Q: What is the starting design, and how does it sit on the target? We have an HPt domain-containing protein from Bdellovibrio, possibly just one domain of it, and a 93-residue minibinder.

Target: MEIDSDLVGVSKQLRALSGFDSHAFNHLLEDTTANTVLRILARFCVSLNECIPALERGSISGESEVVWKAAHKLAGSAEMLGFKEFGKRSKDLSWQLKQSEHIGENLEDVTLYVAQARQLAIHLEAVFPNQKRYL

Starting binder: SRAEAEKRLAKVFRYLADFLEDLLEAFKDFVEKRKDNLSKSFIREILEIIKSKAAGKPEFAEKAAKFLKELRGIIDDPEIKEALEEVIKALKQ

Here is the predicted structure of the unmutated complex.
């Protein structure tokens, strides 16, 4: 079945990622279905690609609200899918930036986070090329 | 355990609450997978999420009501059928 084939291929690549939380991913799959997992992953890919331009603009403008709202949006679904490091970084950065109106001294952290988001988005495009099927 | 799985699933459904079709499809998948092992309290919790998201949104409410009617047709538990009917009626006003 196409759904099962997509899941096997995607999950193999995801579990190979450094810091990927296979236990979280397994729980999501056990609690739901392959179709649901792939739909959630596809939605995360869309959210990630939509958030990256916002993160980049906020990094340049210095406005913390733009950045922390985008990071907050990504944190929950990242953790749920098993992107543990990215999800933790998203949550931590969102909390740090919510405390002020400007990025200020956090610019290096934001720059690193944007690079991490772009790297993840590129990787997901490569391992999940059929994602539009699940939108 | 069942209780632990339901706690994780509640987070999934709350995440999907902003994605109507995904929420409804995930709920259908859950019901179909577990149909003889459904927690009534958990089902009511998910139905409350749907009802809350539909409040003041007639198009969302209509779509959800239609979907819940279809779901009612595949559930045998009369108490859960009654819960579905209560929410379907609430969605119609």
């Amino acid at each position: 079945m196409e759904i099962d084939s997509d899941l096997v291929g995607v999950s193999k690549q995801l579990r190979a990622l450094s810091g990927f939380d296979s236990h979280a991913f397994n729980h999501l799959l056990e609690d739901t279905t392959a179709n649901t997992v792939l739909r959630i992953l596809a939605r995360f890919c869309v959210s990630l690609n939509e958030c990256i331009p916002a993160l980049e603009r906020g990094s340049i403008s210095g406005e913390s609200e733009v950045v922390w709202k985008a990071a907050h949006k990504l944190a929950g679904s990242a953790e749920m899918l098993g992107f543990k490091e990215f999800g933790k970084r998203s949550k931590d950065l969102s909390w740090q930036l919510k405390q002020s109106e400007h990025i200020g001294e956090n610019l290096e952290d934001v720059t690193l986070y944007v690079a991490q988001a772009r790297q993840l988005a590129i990787h997901l495009e490569a391992v999940f090329p059929n994602q539009k099927r699940y939108l | 355990s069942r209780a632990e799985a339901e706690k994780r699933l509640a987070k999934v459904f709350r995440y999907l609450a902003d994605f109507l079709e995904d929420l409804l499809e995930a709920f259908k998948d859950f019901v179909e997978k577990r149909k003889d092992n459904l927690s009534k309290s958990f089902i009511r919790e998910i139905l409350e999420i749907i009802k809350s998201k539909a409040a003041g949104k007639p198009e969302f409410a209509e779509k959800a009501a239609k979907f819940l009617k279809e779901l009612r047709g595949i559930i045998d538990d009369p108490e859960i059928k009654e819960a579905l009917e209560e929410v379907i009626k609430a969605l119609k006003q």

A: All structures and binding changes here are computed, with no measurement to confirm them. The binder's first helix lays Val12, Tyr15 and Leu16 across the target's Leu28, Ile40, Ser77 and Met80, while its Arg8 pairs with target Asp31. Its second helix adds polar contacts through Asp22, Asp29 and Lys33.

Q: Mutated residues are always the binder's, and their partners the target's. Tyr15 lies against Ile40, Ser77 and Met80, Leu16 against Ile40, and Lys33 hydrogen-bonds to the Glu30 and Thr32 backbone. How would you characterise the outcome of Tyr15His + Leu16Tyr + Lys33Asn?

A: Binding is predicted to be impaired. The binder shifts, His15 and Asn33 find no lasting partner, and Tyr16 only grazes Ser77. Lost packing on Ile40 and lost backbone bonds probably both matter. The start remains the working design.

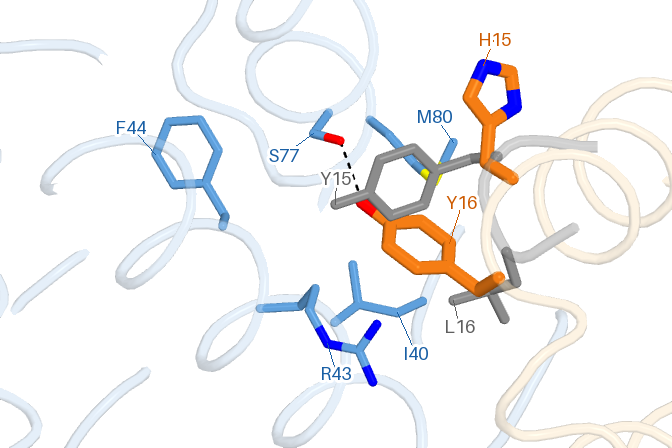
Tyr15His and Leu16Tyr near target Ile40, Ser77 and Met80, with old side chains gray, new ones orange and target residues blue. Dashes in these pictures mark polar contacts in a single prediction; the text follows the consensus of the predictions, so the two can differ.

Q: Ala5 grazes Asp31, Leu16 meets Ile40, and Phe19 rests on Arg43. Would Ala5Tyr + Leu16Glu + Phe19Arg make the complex more or less stable?

A: About equally stable in the model, so it isn't kept. In a shifted pose, Tyr5 packs against His27, Asp31 and Met80, Glu16 hydrogen-bonds to Ser47, Ser77 and the Phe44 backbone, and binder Arg8 trades Asp31 for Glu79. Arg19 contributes little contact. Gains seem to offset losses.

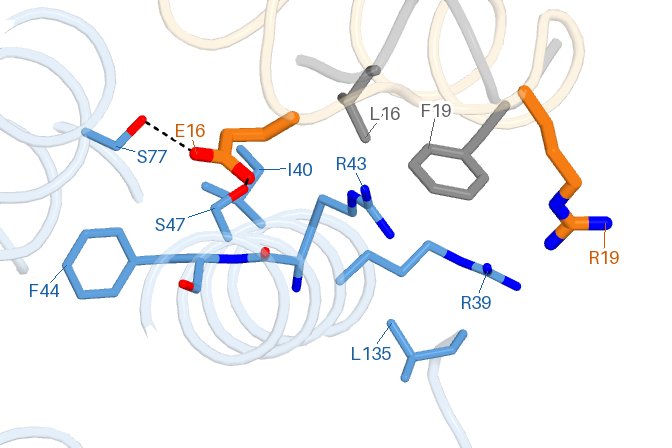
Leu16Glu and Phe19Arg near target Arg43, Phe44, Ser47 and Ser77, with the old binder laid onto the new pose.

Q: Arg8 touches His27 and pairs with Asp31, Val12 meets Leu28 and Met80, and Glu21 skims Arg39. What happens with Arg8Leu + Val12Phe + Glu21Trp?

A: Predicted binding gets much weaker, with no reliable placement of the binder. Leucine cannot form a salt bridge, which may contribute.

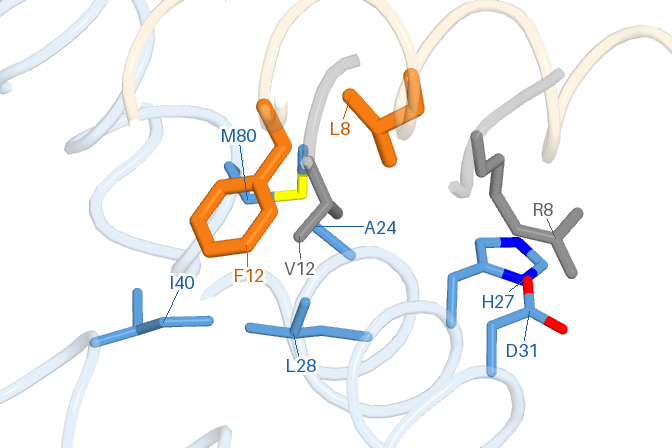
Arg8Leu and Val12Phe near target His27, Leu28, Asp31 and Met80.

Q: Lys11 brushes Met80 beside Val12, and Glu25 brushes Arg39. What is the outcome of Lys11Phe + Val12Ile + Glu25Lys?

A: Severely impaired binding is predicted, and the pose is uncertain. Lys25 might repel target Arg39, but no dependable contacts show that.

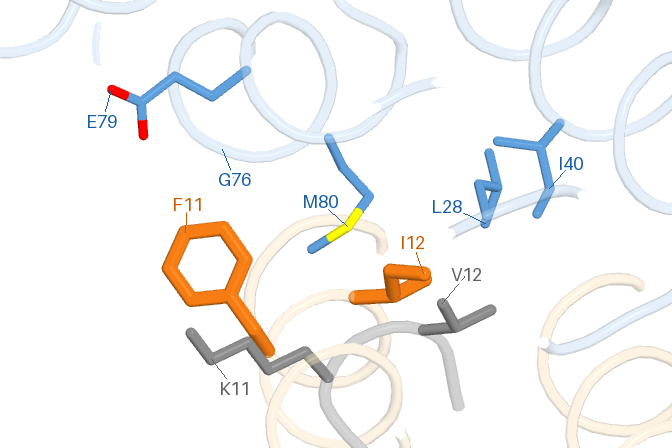
Val12Ile and Lys11Phe near target Leu28, Ile40 and Met80.

Q: Arg8 holds Asp31, Lys11 skims Met80, and Tyr15 covers Ile40, Ser77 and Met80. Is the complex more or less stable with Arg8Leu + Lys11Arg + Tyr15Ile?

A: Far less stable, by prediction, and no convincing pose emerges. Removing a salt bridge and an aromatic ring together may leave too little anchoring.

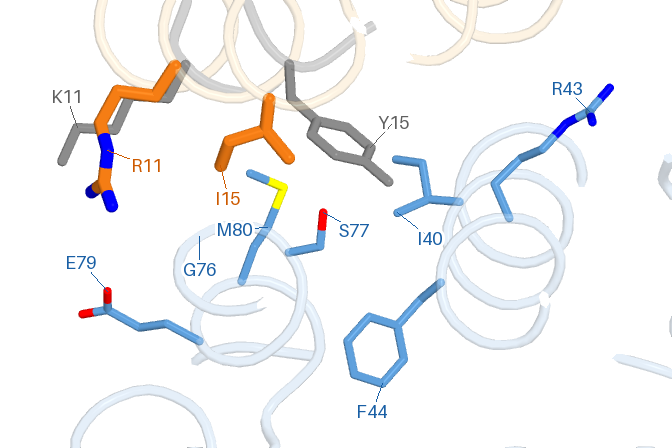
Tyr15Ile and Lys11Arg near target Ile40, Ser77 and Met80.

Q: Ala5 sits near Asp31, Asp22 pairs with Arg39 and Arg43, and Glu59 has no partner. What if we go with Ala5Arg + Asp22Ser + Glu59Lys?

A: Computed binding is roughly unchanged, and the working design stays. Ser22 hydrogen-bonds to Arg43, and Arg5 forms a salt bridge with Asp31, perhaps compensating for those lost at position 22.

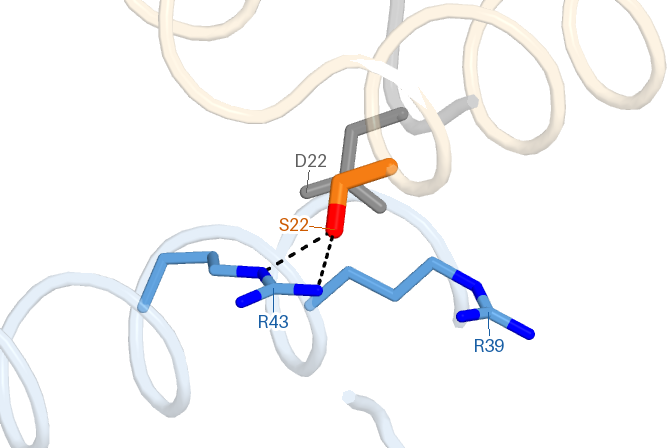
Asp22Ser beside target Arg39 and Arg43.

Q: Ala5 grazes Asp31, Phe19 leans on Arg43, and Phe30 has no steady partner. Characterise the outcome of Ala5Arg + Phe19Trp + Phe30Ala.

A: Binding is predicted to improve, and this becomes the working design. Trp19 still lies on Arg43, while Arg5 only brushes Asp31. Binder Arg34 gains a hydrogen bond to the target's Glu30 backbone, though binder Asp29 loses its bonds to Thr33 and Thr36. Tryptophan's broader ring may suit arginine's flat, charged group, but no mutation can be credited alone.

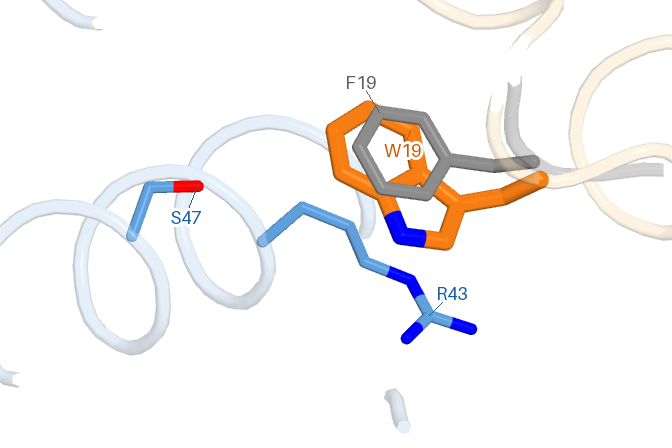
Phe19Trp near target Arg43 and Ser47.

Q: Leu9 rests on Asp31, Leu16 on Ile40, and Asp29 now skims Thr33 and Thr36. Would Leu9Trp + Leu16Ala + Asp29Ile raise or lower stability?

A: Lower it, in the model. The binder shifts, Trp9 hydrogen-bonds to Asp31 and Ile29 meets Thr32, but Ala16 loses contact and Arg34's backbone bond goes. Alanine is probably too short to cover Ile40.

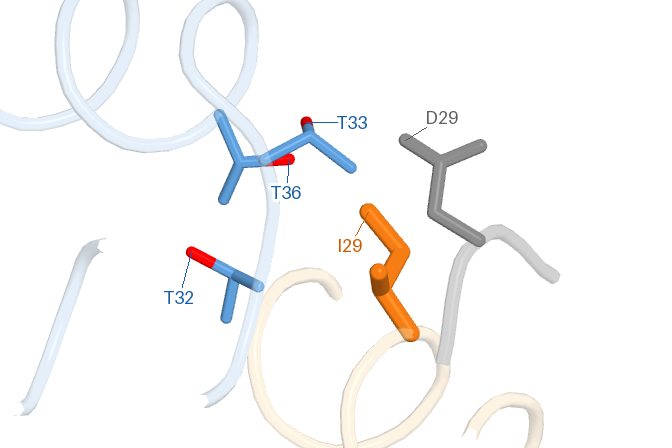
Asp29Ile near target Thr32, Thr33 and Thr36.

Q: Arg8 pairs with Asp31, Leu16 touches Ile40, and Asp22 bridges Arg39 and Arg43. What happens with Arg8Asn + Leu16Phe + Asp22Pro?

A: Expected binding drops sharply, without a trustworthy pose. Both sets of salt bridges become impossible, and proline may distort the second helix.

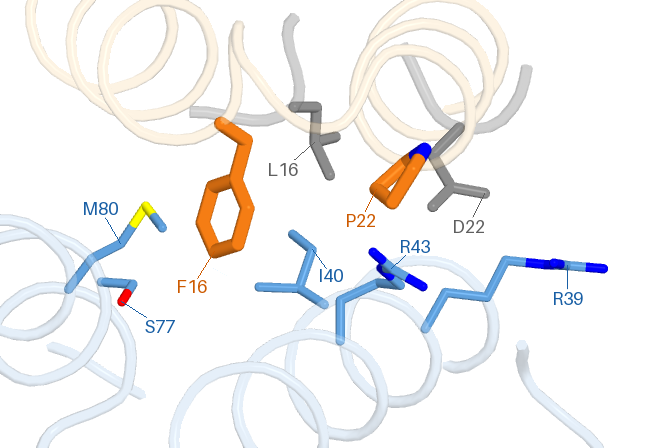
Leu16Phe and Asp22Pro near target Arg39, Ile40 and Arg43.

Q: Val12 meets Met80, Trp19 meets Arg43, and Lys33 bonds to the Glu30 and Thr32 backbone. How does Val12Met + Trp19Tyr + Lys33Tyr fare?

A: Predicted binding is greatly impaired. Met12 reaches further, adding Thr32, Thr36 and Ile40, and Tyr19 keeps Arg43, but Tyr33 loses the backbone bonds. Those may matter more than the added packing.

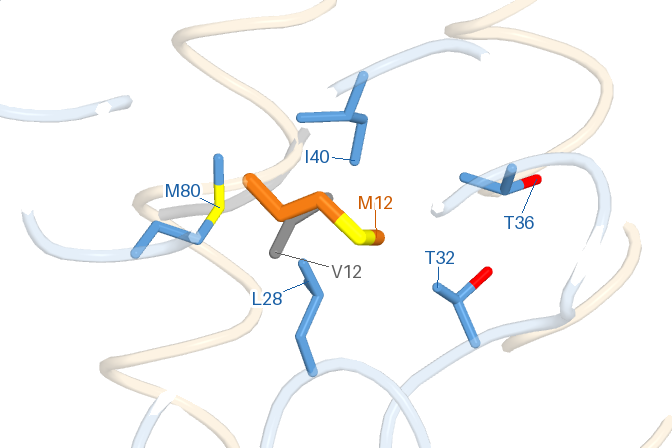
Val12Met among target Thr32, Thr36, Ile40 and Met80.

Q: Leu16 touches Ile40, Asp29 skims Thr33 and Thr36, and Arg34 bonds to the Glu30 backbone. Is Leu16Ala + Asp29Leu + Arg34Glu more or less stable?

A: Much less stable, as modelled. Leu29 rests on Thr33, but Ala16 and Glu34 lose contact, the pose shifts, and binder Lys33 lets go. The target's acidic Glu30 and Asp31 plausibly repel Glu34.

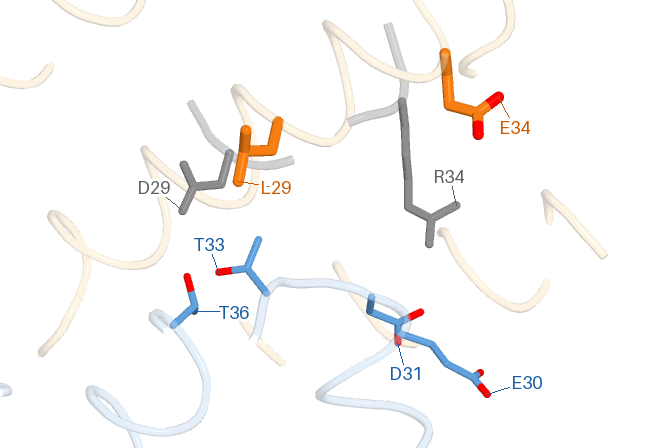
Asp29Leu and Arg34Glu near target Glu30, Asp31 and Thr33.

Q: Ala30, Ile75 and Lys92 have no steady target partners. What happens with Ala30Leu + Ile75Val + Lys92Glu?

A: Predicted binding improves, making this the working design. Leu30 just brushes Asp31, and the other two stay clear. Binder Ala26 now packs against Thr36, and binder Asp29 regains its bond to Thr33. The second helix may seat better, though the contacts don't show which mutation is responsible.

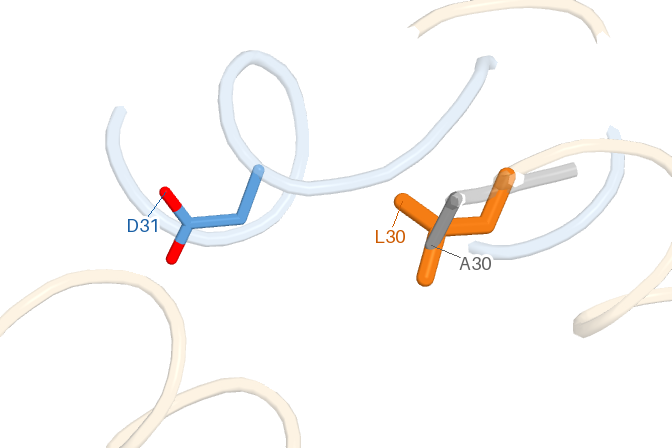
Ala30Leu beside target Asp31.

Q: Leu16 touches Ile40, Glu25 now lies against Arg39, and Asp29 bonds to Thr33 and Asn35. Characterise Leu16Phe + Glu25Asp + Asp29Asn.

A: Binding is predicted to be badly impaired. Phe16 spreads over Thr36, Arg39 and Ile40, but Asp25 and Asn29 keep only glancing contacts. Even conservative swaps may spoil the reach and hydrogen bonding of these acids.

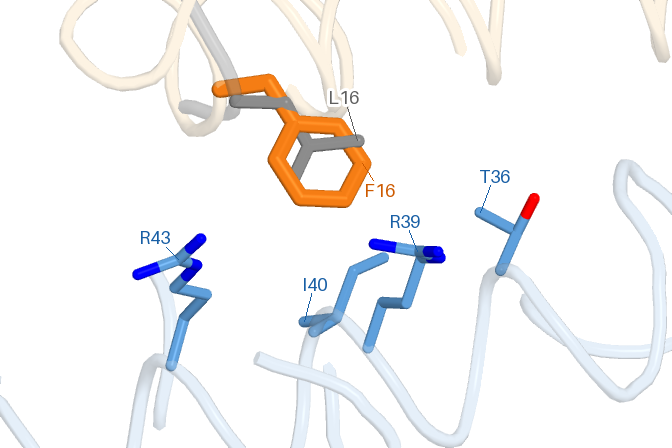
Leu16Phe near target Thr36, Arg39 and Ile40.

Q: Val12 touches Met80, while Glu45 and Asp77 have no partners. Would Val12Pro + Glu45Phe + Asp77Ser give a more or less stable complex?

A: A far less stable one, by prediction. The binder docks differently, with Phe45 on Arg43, Phe44 and target Ser77, and Pro12 out of contact. Proline probably disrupts the first helix.

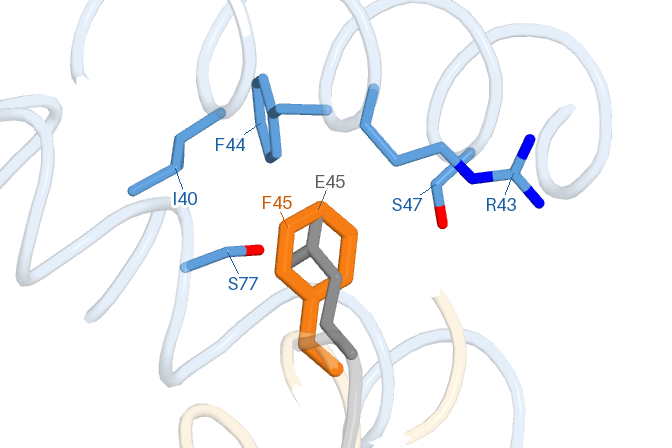
Glu45Phe near target Arg43, Phe44 and Ser77, with the old binder laid onto the new pose.

Q: Val12 meets Met80, and Ser52 has no partner. Tyr15 now lies against Ile40, Arg43 and Ser77 and bonds to the Phe44 backbone. What about Val12Pro + Tyr15Phe + Ser52Glu?

A: Computed binding gets much weaker, and the placement is unreliable. Besides proline's likely strain, phenylalanine lacks tyrosine's hydrogen-bonding hydroxyl.

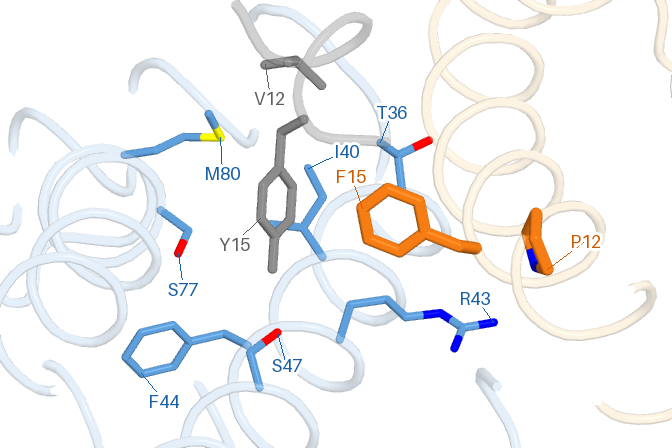
Tyr15Phe and Val12Pro near target Ile40, Phe44 and Met80.

Q: Lys11 skims Met80, Asp29 bonds to Thr33 and Asn35, and Arg34 to the Glu30 and Asp31 backbone. What is the outcome of Lys11Arg + Asp29Asn + Arg34Tyr?

A: Strongly impaired binding is predicted. Arg11 pairs with Glu79, but Asn29 and Tyr34 make no hydrogen bonds, and binder Leu16 leaves Ile40. The new salt bridge apparently cannot cover those losses.

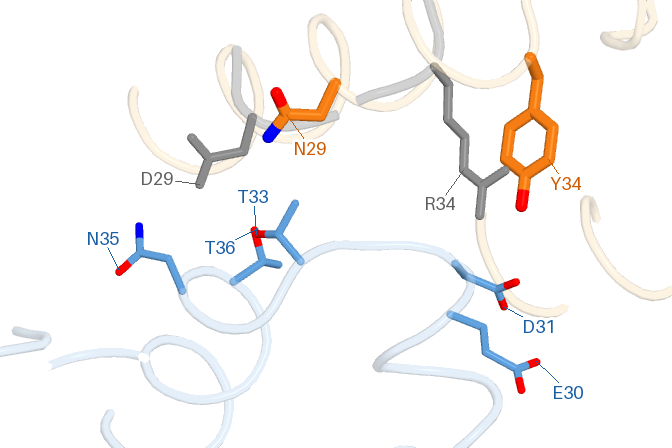
Asp29Asn and Arg34Tyr near target Glu30, Asp31, Thr33 and Asn35.

Q: Val12 rests on Met80, Glu25 on Arg39, and Ala26 on Thr36. Does Val12Phe + Glu25Gln + Ala26Glu raise or lower stability?

A: It lowers modelled stability greatly. Phe12 packs widely and Glu26 pairs with Arg39, yet Gln25 and binder Asp29 lose their contacts. The larger side chains may push the second helix out of place.

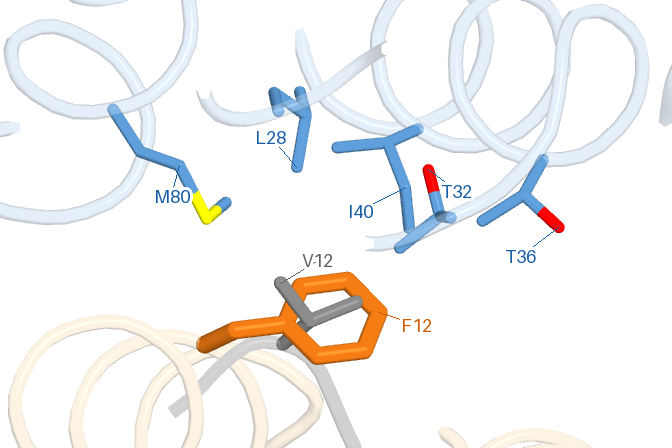
Val12Phe among target Leu28, Thr32, Thr36, Ile40 and Met80.

Q: Arg8 pairs with Asp31, Tyr15 spans Ile40, Arg43 and Ser77, and Glu25 meets Arg39. What happens with Arg8Leu + Tyr15Ser + Glu25Phe?

A: Predicted binding gets far weaker. The binder shifts, Leu8 moves onto Glu79 and Met80, Ser15 keeps only a bond to Ser77, and Phe25 skims Thr36. Losing both the salt bridge and the ring is a likely cause.

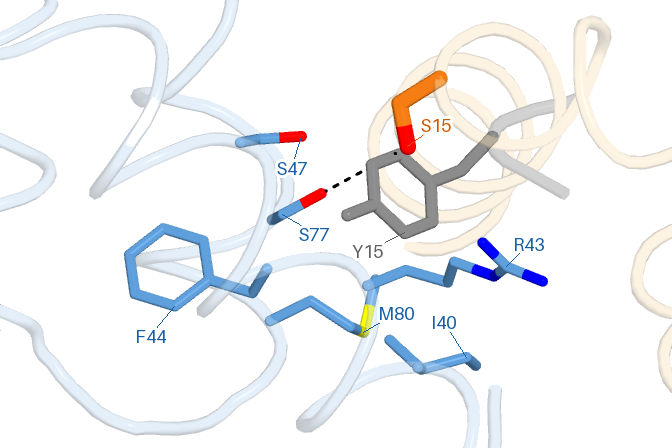
Tyr15Ser near target Ile40, Arg43 and Ser77.

Q: Which design comes out best?

A: The one from round twelve, which differs from the start by Ala5Arg + Phe19Trp + Phe30Leu + Ile75Val + Lys92Glu. Its modelled interface is confident, and its predicted binding is far better than the start's.

Final binder: SRAEREKRLAKVFRYLADWLEDLLEAFKDLVEKRKDNLSKSFIREILEIIKSKAAGKPEFAEKAAKFLKELRGIVDDPEIKEALEEVIKALEQ

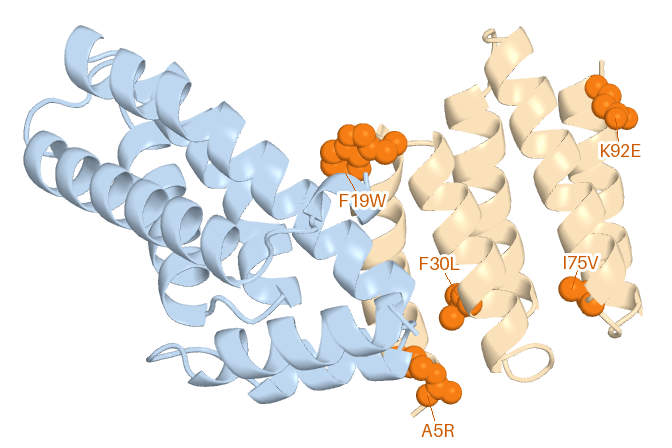
The final complex, with the target pale blue, the binder pale orange and side chains that differ from the start as orange spheres.

Q: What does this target want from a binder?

A: The predictions favor a nonpolar core with polar edges, though mutations always came in groups, so each preference is an inference. In the core, they favor binder Val12 on target Met80, Tyr15 and Leu16 over Ile40, and Trp19 against Arg43. Tyr15 offers both a ring and a hydrogen bond to the Phe44 backbone.

Around the target's acidic Glu30 and Asp31, they favor basic binder residues: Arg8 for a salt bridge, and Lys33 and Arg34 for backbone bonds. They favor acidic Asp22 and Glu25 facing the target's arginines, Asp29 bonding to Thr33 and Asn35, and a small Ala26 against Thr36. Ser22 and Glu16 are tolerated, but only seen alongside possibly compensating changes.

The predictions disfavor prolines in the contacting helices, extra bulk at position 12, replacing Arg8 or Tyr15, and giving up the second helix's hydrogen bonds for more packing.